# Minibinder substitutions against a DUF3168 domain-containing protein

The target is a DUF3168 domain-containing protein from Pseudomonadota, represented by a sequence that may be a single domain.

Target sequence: MSLEQDFARAAIDWLAGDAALVAQVNGVFHRSPARIAAPYVVLEDVLATDWSTKDRPGREARLAFTIRDGSDDSGPAAAITAALEARLAAMPPTGGGYRMVSLSPLRSRTLRIDALWLVTLDYRARLLQL

The starting design, a 63-residue minibinder, is: SETITITRKGNILKIEVEDGKSYELEYDPSDEKDGKVPVIADIYDKDDELIIPDLTFEIDLNQ

A model of the two together, with the target as the first chain:
């Protein structure tokens, strides 16, 4: 199992463990669910490149978290975004077989698509093998 | 963060970006399943720079 796949699983579990976030969504998924009503959170496919040190295997992973909400205004999507960002900022630095050296926000975009609010949050994780 | 508005009129999507600029693209409603059409679109900013490649979303034909 790759470091980035282990991290993605840990991130989903970490997000699912936050009562403030979970109360606002119908679920947190890795890859889009087939038939789940908004609002929900998805971690999209993770892309990674080598980030090894001299002594340790490492990966640099790009993670896109997306939030989908069907409310008339952007307030509920913004609240979910804030909860997601706060929870990720508290992500533990050590997990199953990896050390998270950093988890950095890169970019945030909000789209209004028809009757749907979609927020994309791009993060960069730098991981070393334990 | 940025806000981009995508509205639908028939099979045309209007993408509104900053400074009152907008552009249109057409989607194919024949890909519909359960009242929804998957769309993949490149999103450009007001300066015609590509900012979101291959954005995937669904159009709800029922409303």
């Amino acid at each position: 199992m790759s470091l980035e796949q282990d991290f993605a699983r840990a991130a989903i579990d970490w997000l699912a463990g936050d009562a403030a976030l979970v109360a606002q969504v119908n679920g947190v998924f890795h890859r889009s669910p087939a038939r789940i009503a908004a609002p929900y959170v998805v971690l999209e496919d993770v892309l990674a490149t080598d980030w090894s040190t001299k002594d340790r295997p490492g990966r640099e992973a790009r993670l896109a978290f997306t939030i989908r909400d069907g409310s008339d205004d952007s307030g509920p999507a913004a609240a979910i975004t804030a909860a997601l960002e706060a929870r990720l900022a508290a992500m533990p630095p050590t997990g199953g077989g990896y050390r998270m050296v950093s988890l950095s926000p890169l970019r945030s975009r909000t789209l209004r698509i028809d009757a749907l609010w979609l927020v994309t949050l791009d993060y960069r994780a730098r991981l070393l093998q334990l | 963060s940025e806000t981009i508005t995508i509205t639908r009129k028939g099979n045309i999507l209007k993408i509104e970006v900053e400074d009152g600029k907008s552009y249109e693209l057409e989607y194919d409603p024949s890909d519909e399943k359960d009242g929804k059409v998957p769309v993949i679109a490149d999103i450009y900013d007001k300066d015609d720079e590509l900012i979101i490649p291959d954005l995937t979303f669904e159009i709800d034909l029922n409303q």

The site comprises the target's strand residues R107 through I113, along with R68, W117, L118 and the loop residue D114. All structures and outcomes here are computed predictions, and none has been checked by experiment. Every substitution is in the binder, and each variant is made from and compared with the running best, initially the starting design.

## The N-terminal loop

Variant 1 changes E to L at position 2 and T to G at position 3. Their original contacts are unknown, since the starting design has no reliable placement on the target. Predicted binding is weaker. The variant also lacks a reliable placement, so contacts offer no explanation.

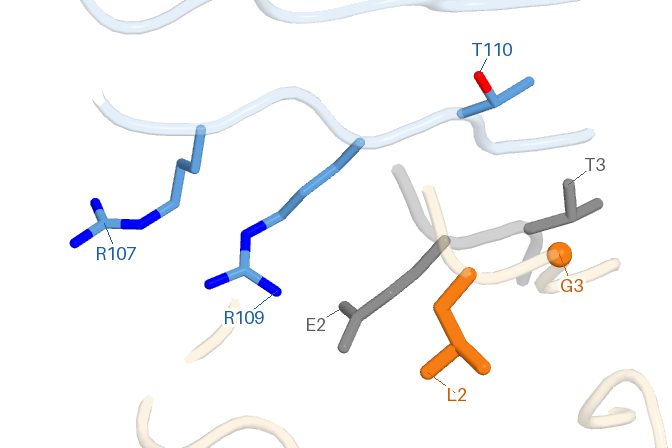
E to L at position 2 and T to G at position 3 near target R107, R109 and T110, with old side chains gray, new ones orange and target residues blue. The close-ups each come from a single predicted structure, whose polar contacts are dashed; some don't hold up in repeat predictions, and the text doesn't count them.

Variant 2 changes E to K at position 2, T to V at position 3 and E to S at position 32, all loop residues without established contacts. It is a better predicted binder and becomes the running best. A defined complex emerges, with V3 resting against target T110, K2 grazing it and S32 making no consistent contact. Replacing a hydroxyl with a methyl group may suit packing against T110, although the substitutions cannot be credited separately.

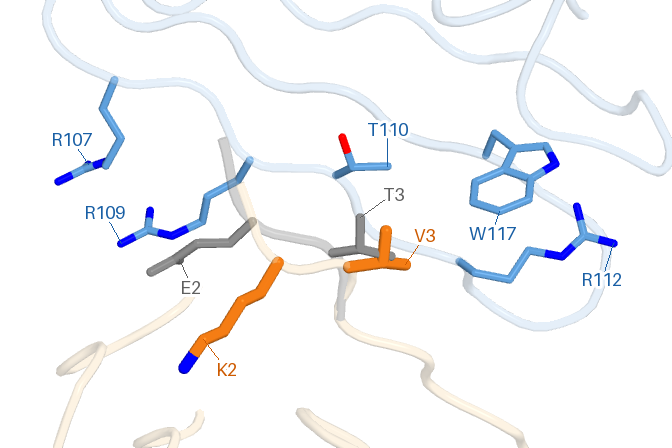
E to K at position 2 and T to V at position 3, with target R107, R109, T110, R112 and W117.

## The first strand and its surroundings

Variant 3 changes I to V at position 6, I to A at position 52 and L to F at position 55. In the first strand, I6 forms backbone hydrogen bonds with target R112 and D114 and packs against I113. Loop residue I52 lies against target R109, and fifth-strand L55 against R109 and L111. The combination is predicted to be harmful. No dependable complex forms, perhaps because shortening both isoleucines removes nonpolar contact.

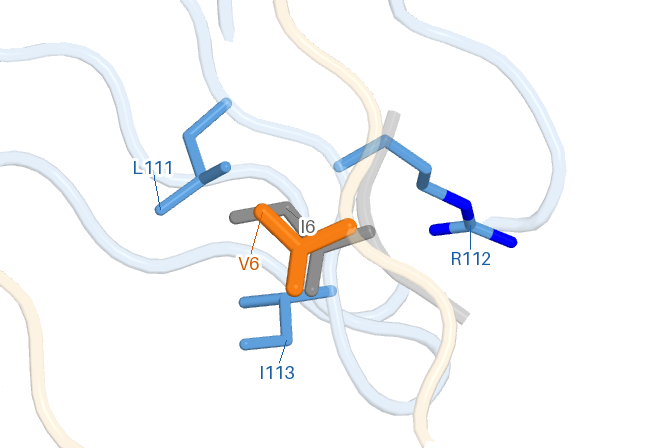
I to V at position 6, beside target L111, R112 and I113.

Variant 4 changes V to N at position 3, R to K at position 8 and I to Q at position 52. V3 and I52 rest on target T110 and R109, respectively, while R8 makes a backbone hydrogen bond and a salt bridge to target D114. Predicted binding is much weaker, and the placement becomes uncertain. Polar amides may be poor replacements for these nonpolar packing groups.

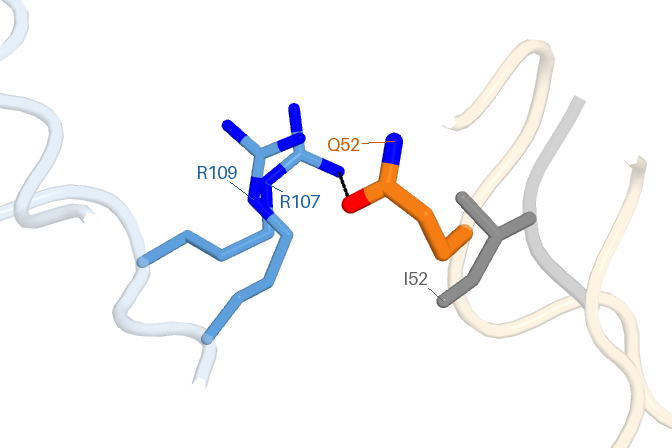
I to Q at position 52, near target R107 and R109.

Variant 5 changes I to M at positions 6 and 59. I6 packs against target I113, which fifth-strand I59 only brushes. The result is a far poorer predicted binder with no settled orientation. Flexible methionine may support the strand pairing less well than isoleucine, whose branching near the backbone favors an extended chain.

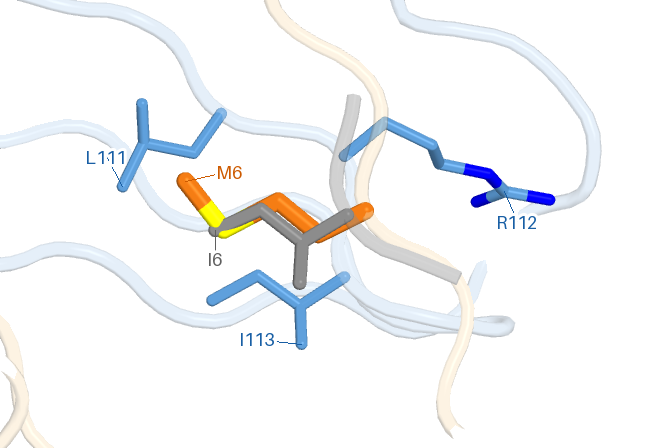
I to M at position 6, with target L111, R112 and I113.

Variant 6 changes T to Y at position 7, I to E at position 52 and L to Q at position 55. T7 grazes target D114, I52 contacts R109, and L55 contacts R109 and L111. Predicted binding weakens, and the binder is no longer reliably placed. Any attraction between glutamate and the target's arginines may be outweighed by lost nonpolar packing.

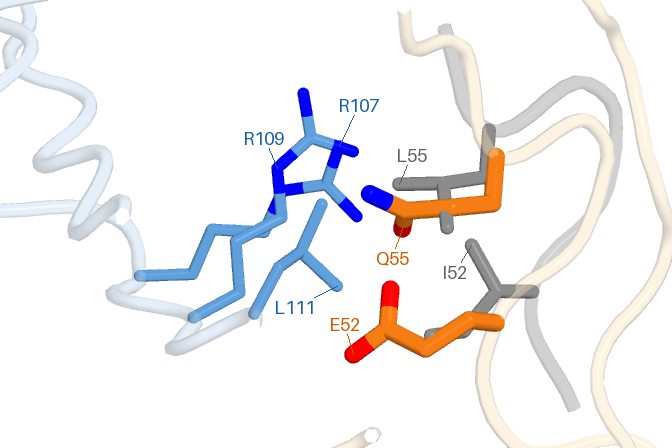
L to Q at position 55 and I to E at position 52, near target R107, R109 and L111.

Variant 7 changes I to L at position 6, T to D at position 7 and P to V at position 29. I6 lies on target I113, T7 skims D114, and loop residue P29 has no regular target partner. These substitutions are predicted to be very harmful, leaving no clear complex. Leucine alters the packing shape, and aspartate, a poor strand former, could also repel D114.

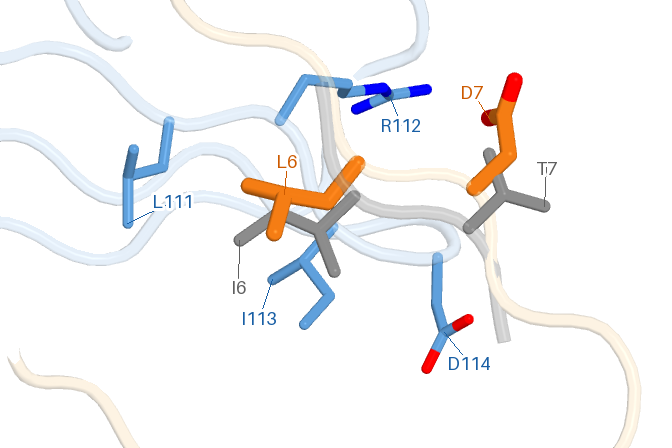
I to L at position 6 and T to D at position 7, alongside target L111 through D114.

Variant 8 changes V to I at position 3, R to Y at position 8 and K to L at position 36. V3 contacts target T110 and R8 pairs with D114, while fourth-strand K36 makes no lasting contact. Predicted binding is far weaker, with the docking unresolved. Loss of the positive charge near D114 is one possible cause.

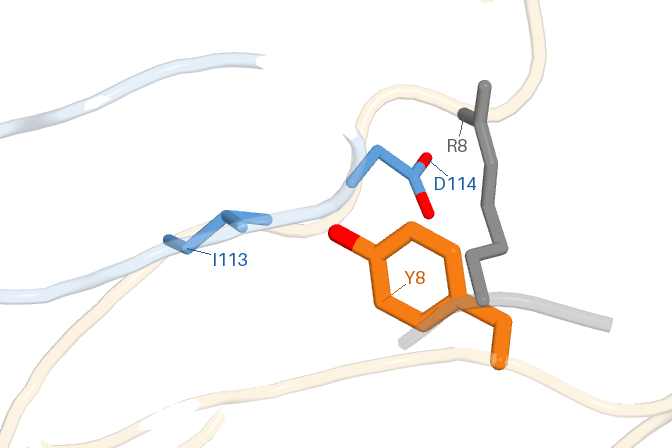
R to Y at position 8, beside target I113 and D114.

Variant 9 changes T to Y at position 5, R to K at position 8 and I to L at position 43. T5 packs against target R112, R8 has its hydrogen bond and salt bridge to D114, and loop residue I43 has no stable contact. This is a much better predicted binder, and all three substitutions enter the running best.

Y5 packs against R112, plausibly offering the arginine a broader surface, while L43 stays out of steady contact. K8 keeps the backbone hydrogen bond without the salt bridge, which therefore appears dispensable. Elsewhere, binder I6 gains packing on target L111 as I4 loses it, and binder P53 and D54 gain backbone hydrogen bonds to target R109 as I52 loosens against it. Lysine at position 8 also appears in variant 4, so it does not ensure a gain.

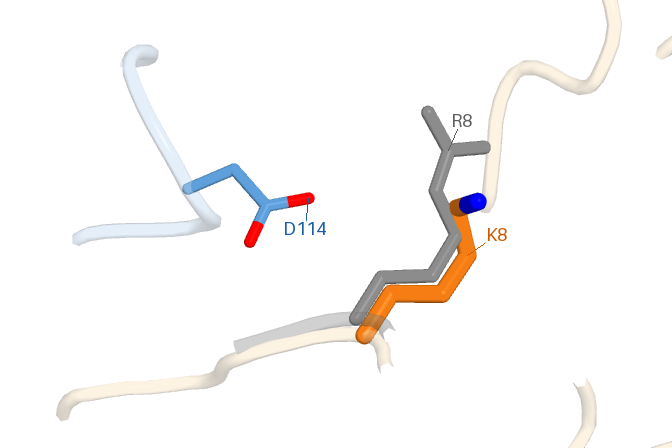
R to K at position 8, with target D114.

## Contacts around target D114 and R109

Variant 10 changes K to I at position 2, K to R at position 8 and L to F at position 55. K2 brushes target T110, K8 hydrogen-bonds to D114, and L55 packs against L111. Predicted binding is much weaker, and no trustworthy placement remains. Since arginine at position 8 is compatible with the earlier complex, suspicion falls more on the other substitutions, including the bulkier ring at position 55.

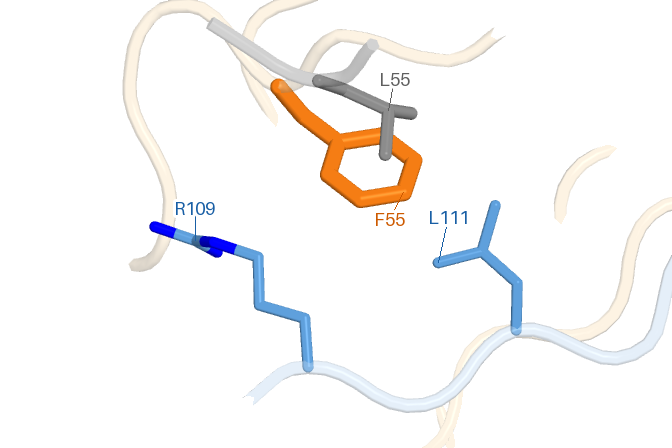
L to F at position 55, near target R109 and L111.

Variant 11 changes K to H at position 8 and D to E at position 60. K8 has its backbone hydrogen bond to target D114, whereas fifth-strand D60 lacks a consistent partner. The pair is predicted to be strongly harmful and leaves the orientation uncertain. Mostly neutral histidine may suit the acidic surroundings less well, although the backbone contact alone does not explain this.

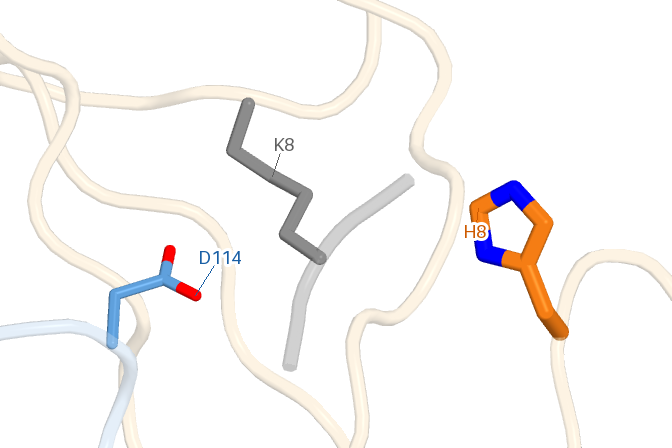
K to H at position 8 near target D114, with the variant laid onto the earlier design's pose.

Variant 12 changes I to W at position 52, which only grazes target R109, and D to W at position 60, which has no steady contact. It is a far poorer predicted binder. W52 packs against target R107, S108 and R109, and W60 against R68, but binder P53 and D54 lose their backbone hydrogen bonds to R109. The large rings may displace the loop, at a cost that their added contact does not repay.

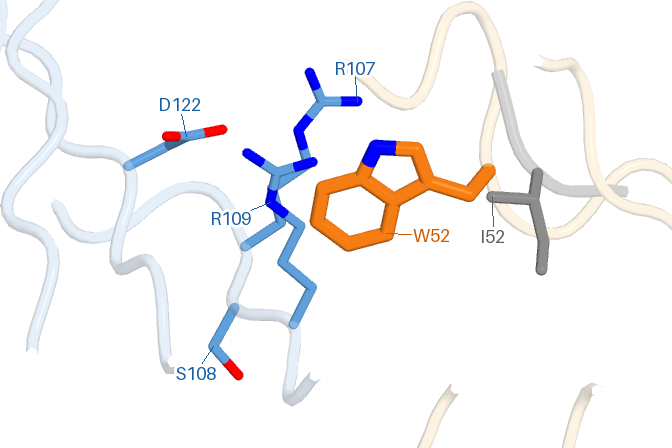
I to W at position 52, with target R107, S108, R109 and D122.

Variant 13 changes Y to F at position 5, K to R at position 36 and P to Y at position 53. Y5 rests on target R112, K36 has no regular partner, and P53 hydrogen-bonds through its backbone to R109. Predicted binding is far weaker, without a well-defined complex. Proline may hold the loop in shape for that bond, though the missing tyrosine hydroxyl could also matter.

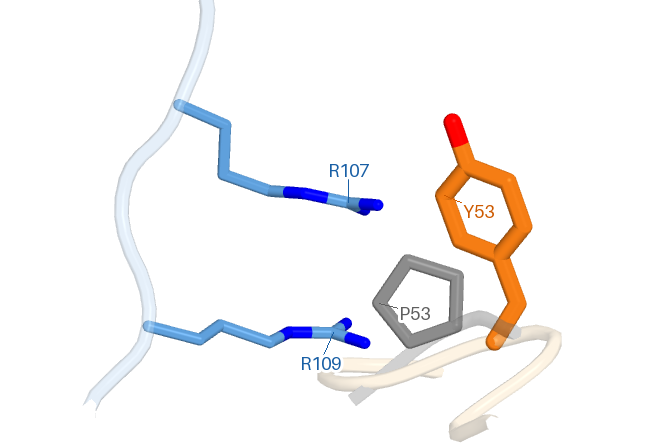
P to Y at position 53 near target R107 and R109, with the variant superposed on the earlier design's pose.

## Around the first and fifth strands

Variant 14 changes I to V at position 4, F to I at position 57 and I to V at position 59. I4 pairs its backbone with target T110 and R112, F57 packs against L111 and I113, and I59 skims I113. The set is predicted to be very harmful, and the docking becomes unreliable. Each replacement is smaller, which may leave the nonpolar interface underfilled.

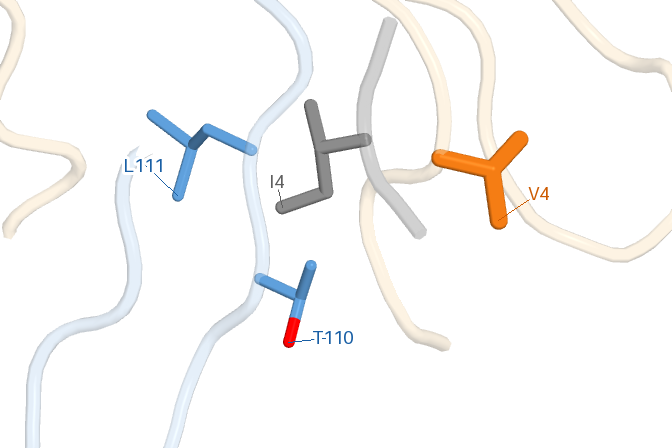
I to V at position 4 near target T110 and L111, with the variant laid onto the earlier design's pose.

Variant 15 changes L to F at position 55 and E to R at position 58. L55 contacts target L111, and E58 lightly touches R68. Predicted binding weakens greatly. F55 packs against R109 and L111, but R58 finds no steady partner and binder K36 lies near the like-charged R68. Binder P53 and D54 lose their hydrogen bonds to R109, and F57 loses its packing on I113. Crowding and charge repulsion may both shift the interface.

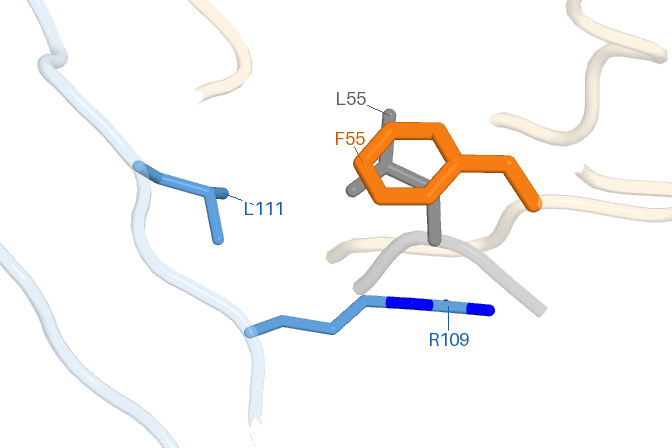
L to F at position 55, with target R109 and L111.

Variant 16 changes I to L at position 6 and L to Y at position 55. Both original residues pack against target L111, and I6 also contacts I113 and pairs with the backbone of R112 and D114. This is a much poorer predicted binder with no dependable placement. As both replacements can still pack, the result suggests that side-chain shape matters here.

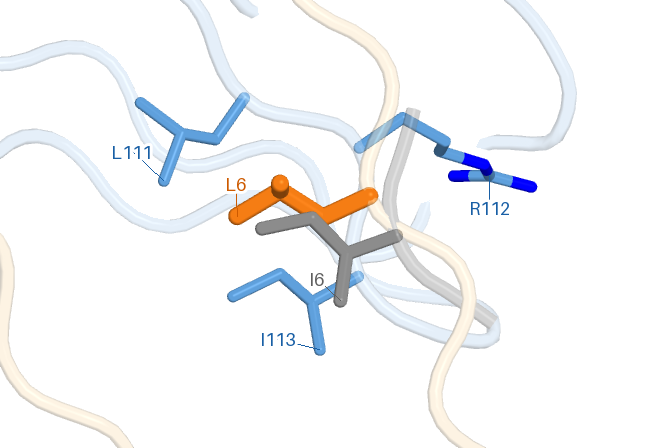
I to L at position 6, beside target L111, R112 and I113.

Variant 17 changes K to E at position 2 and V to L at position 17. K2 grazes target T110, and second-strand V17 has no consistent target contact. Predicted binding is stronger, and the variant becomes the running best. The restored E2 still only grazes T110 and L17 has no steady target partner, but binder I4 regains packing on L111. Leucine may adjust the binder's internal packing, or glutamate may suit the arginine-rich site; direct contacts do not settle the cause.

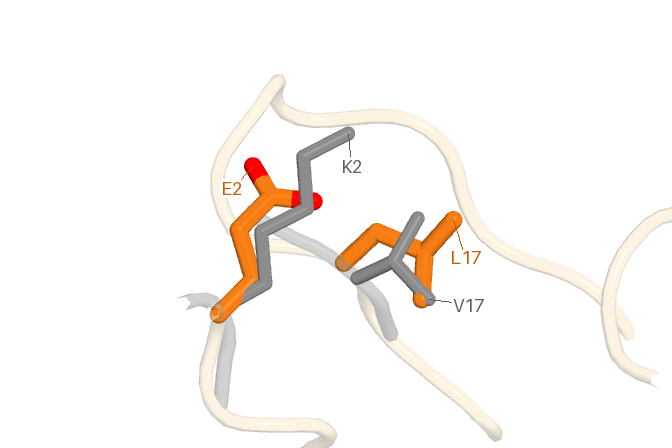
K to E at position 2 and V to L at position 17, with no target residue near enough to be drawn.

Variant 18 changes K to E at position 46, E to I at position 58 and I to F at position 59. Loop residue K46 lacks a steady partner, E58 now forms a salt bridge with target R68, and I59 brushes I113. Predicted binding is much weaker. I58 only skims target E44, R68 and L118, while E46 and F59 add no contact. Binder I4 loses packing on R109 and L111, and K8 its hydrogen bond to D114. Removing the salt bridge may loosen the whole interface.

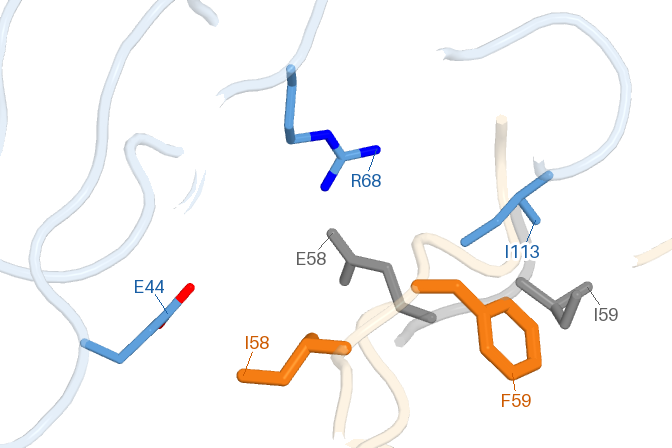
E to I at position 58 and I to F at position 59, with target E44, R68 and I113.

Variant 19 changes I to M at positions 6 and 59 and D to G at position 19. I6 packs against target L111 and I113, I59 grazes I113, and loop residue D19 makes no lasting contact. The substitutions are predicted to be strongly harmful, and the placement is uncertain. As in variant 5, methionine may fit poorly, and glycine could add unwanted flexibility.

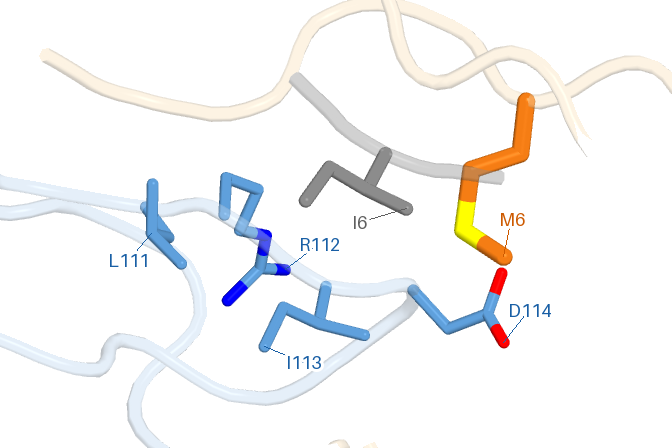
I to M at position 6 near target L111 through D114, with the variant superposed on the earlier design's pose.

## The interface as a whole

Variant 17 is the best design overall, a far better predicted binder than the start, with a confidently modelled interface. It differs from the start by carrying V3, Y5, K8, L17, S32 and L43.

Its sequence is: SEVIYITKKGNILKIELEDGKSYELEYDPSDSKDGKVPVIADLYDKDDELIIPDLTFEIDLNQ

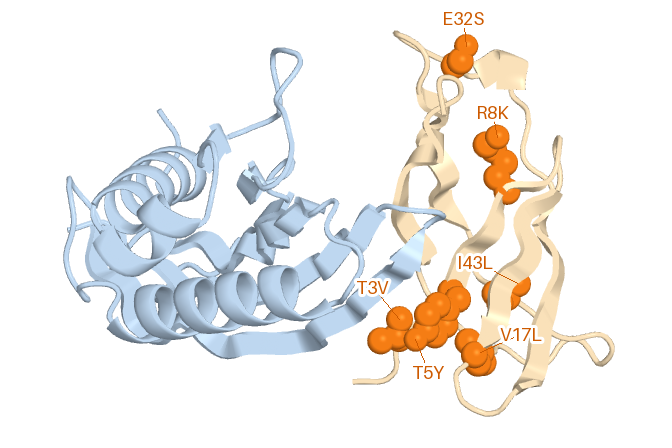
The whole final complex, with the target pale blue, the binder pale orange and side chains that differ from the start as orange spheres.

The predictions favor a binder strand that pairs with the target's backbone at T110, R112 and D114, here through I4 and I6. These isoleucines, together with binder L55 and F57, cover the target's L111 and I113 and part of R109. Alongside them, the favored design places a small nonpolar V3 against target T110, an aromatic Y5 against R112 and a basic residue at position 8 near D114.

The target's other arginines appear to suit polar partners. Binder P53 and D54 make backbone hydrogen bonds to R109, and the acidic D54 and E58 form salt bridges with R107 and R68, respectively.

The predictions disfavor replacing I6, even with similar nonpolar residues, placing aromatic or polar side chains at position 55, adding bulk at positions 52 and 53, shrinking the nonpolar cluster, or removing the negative charge at position 58. Because every variant combines substitutions, each of these preferences remains an inference.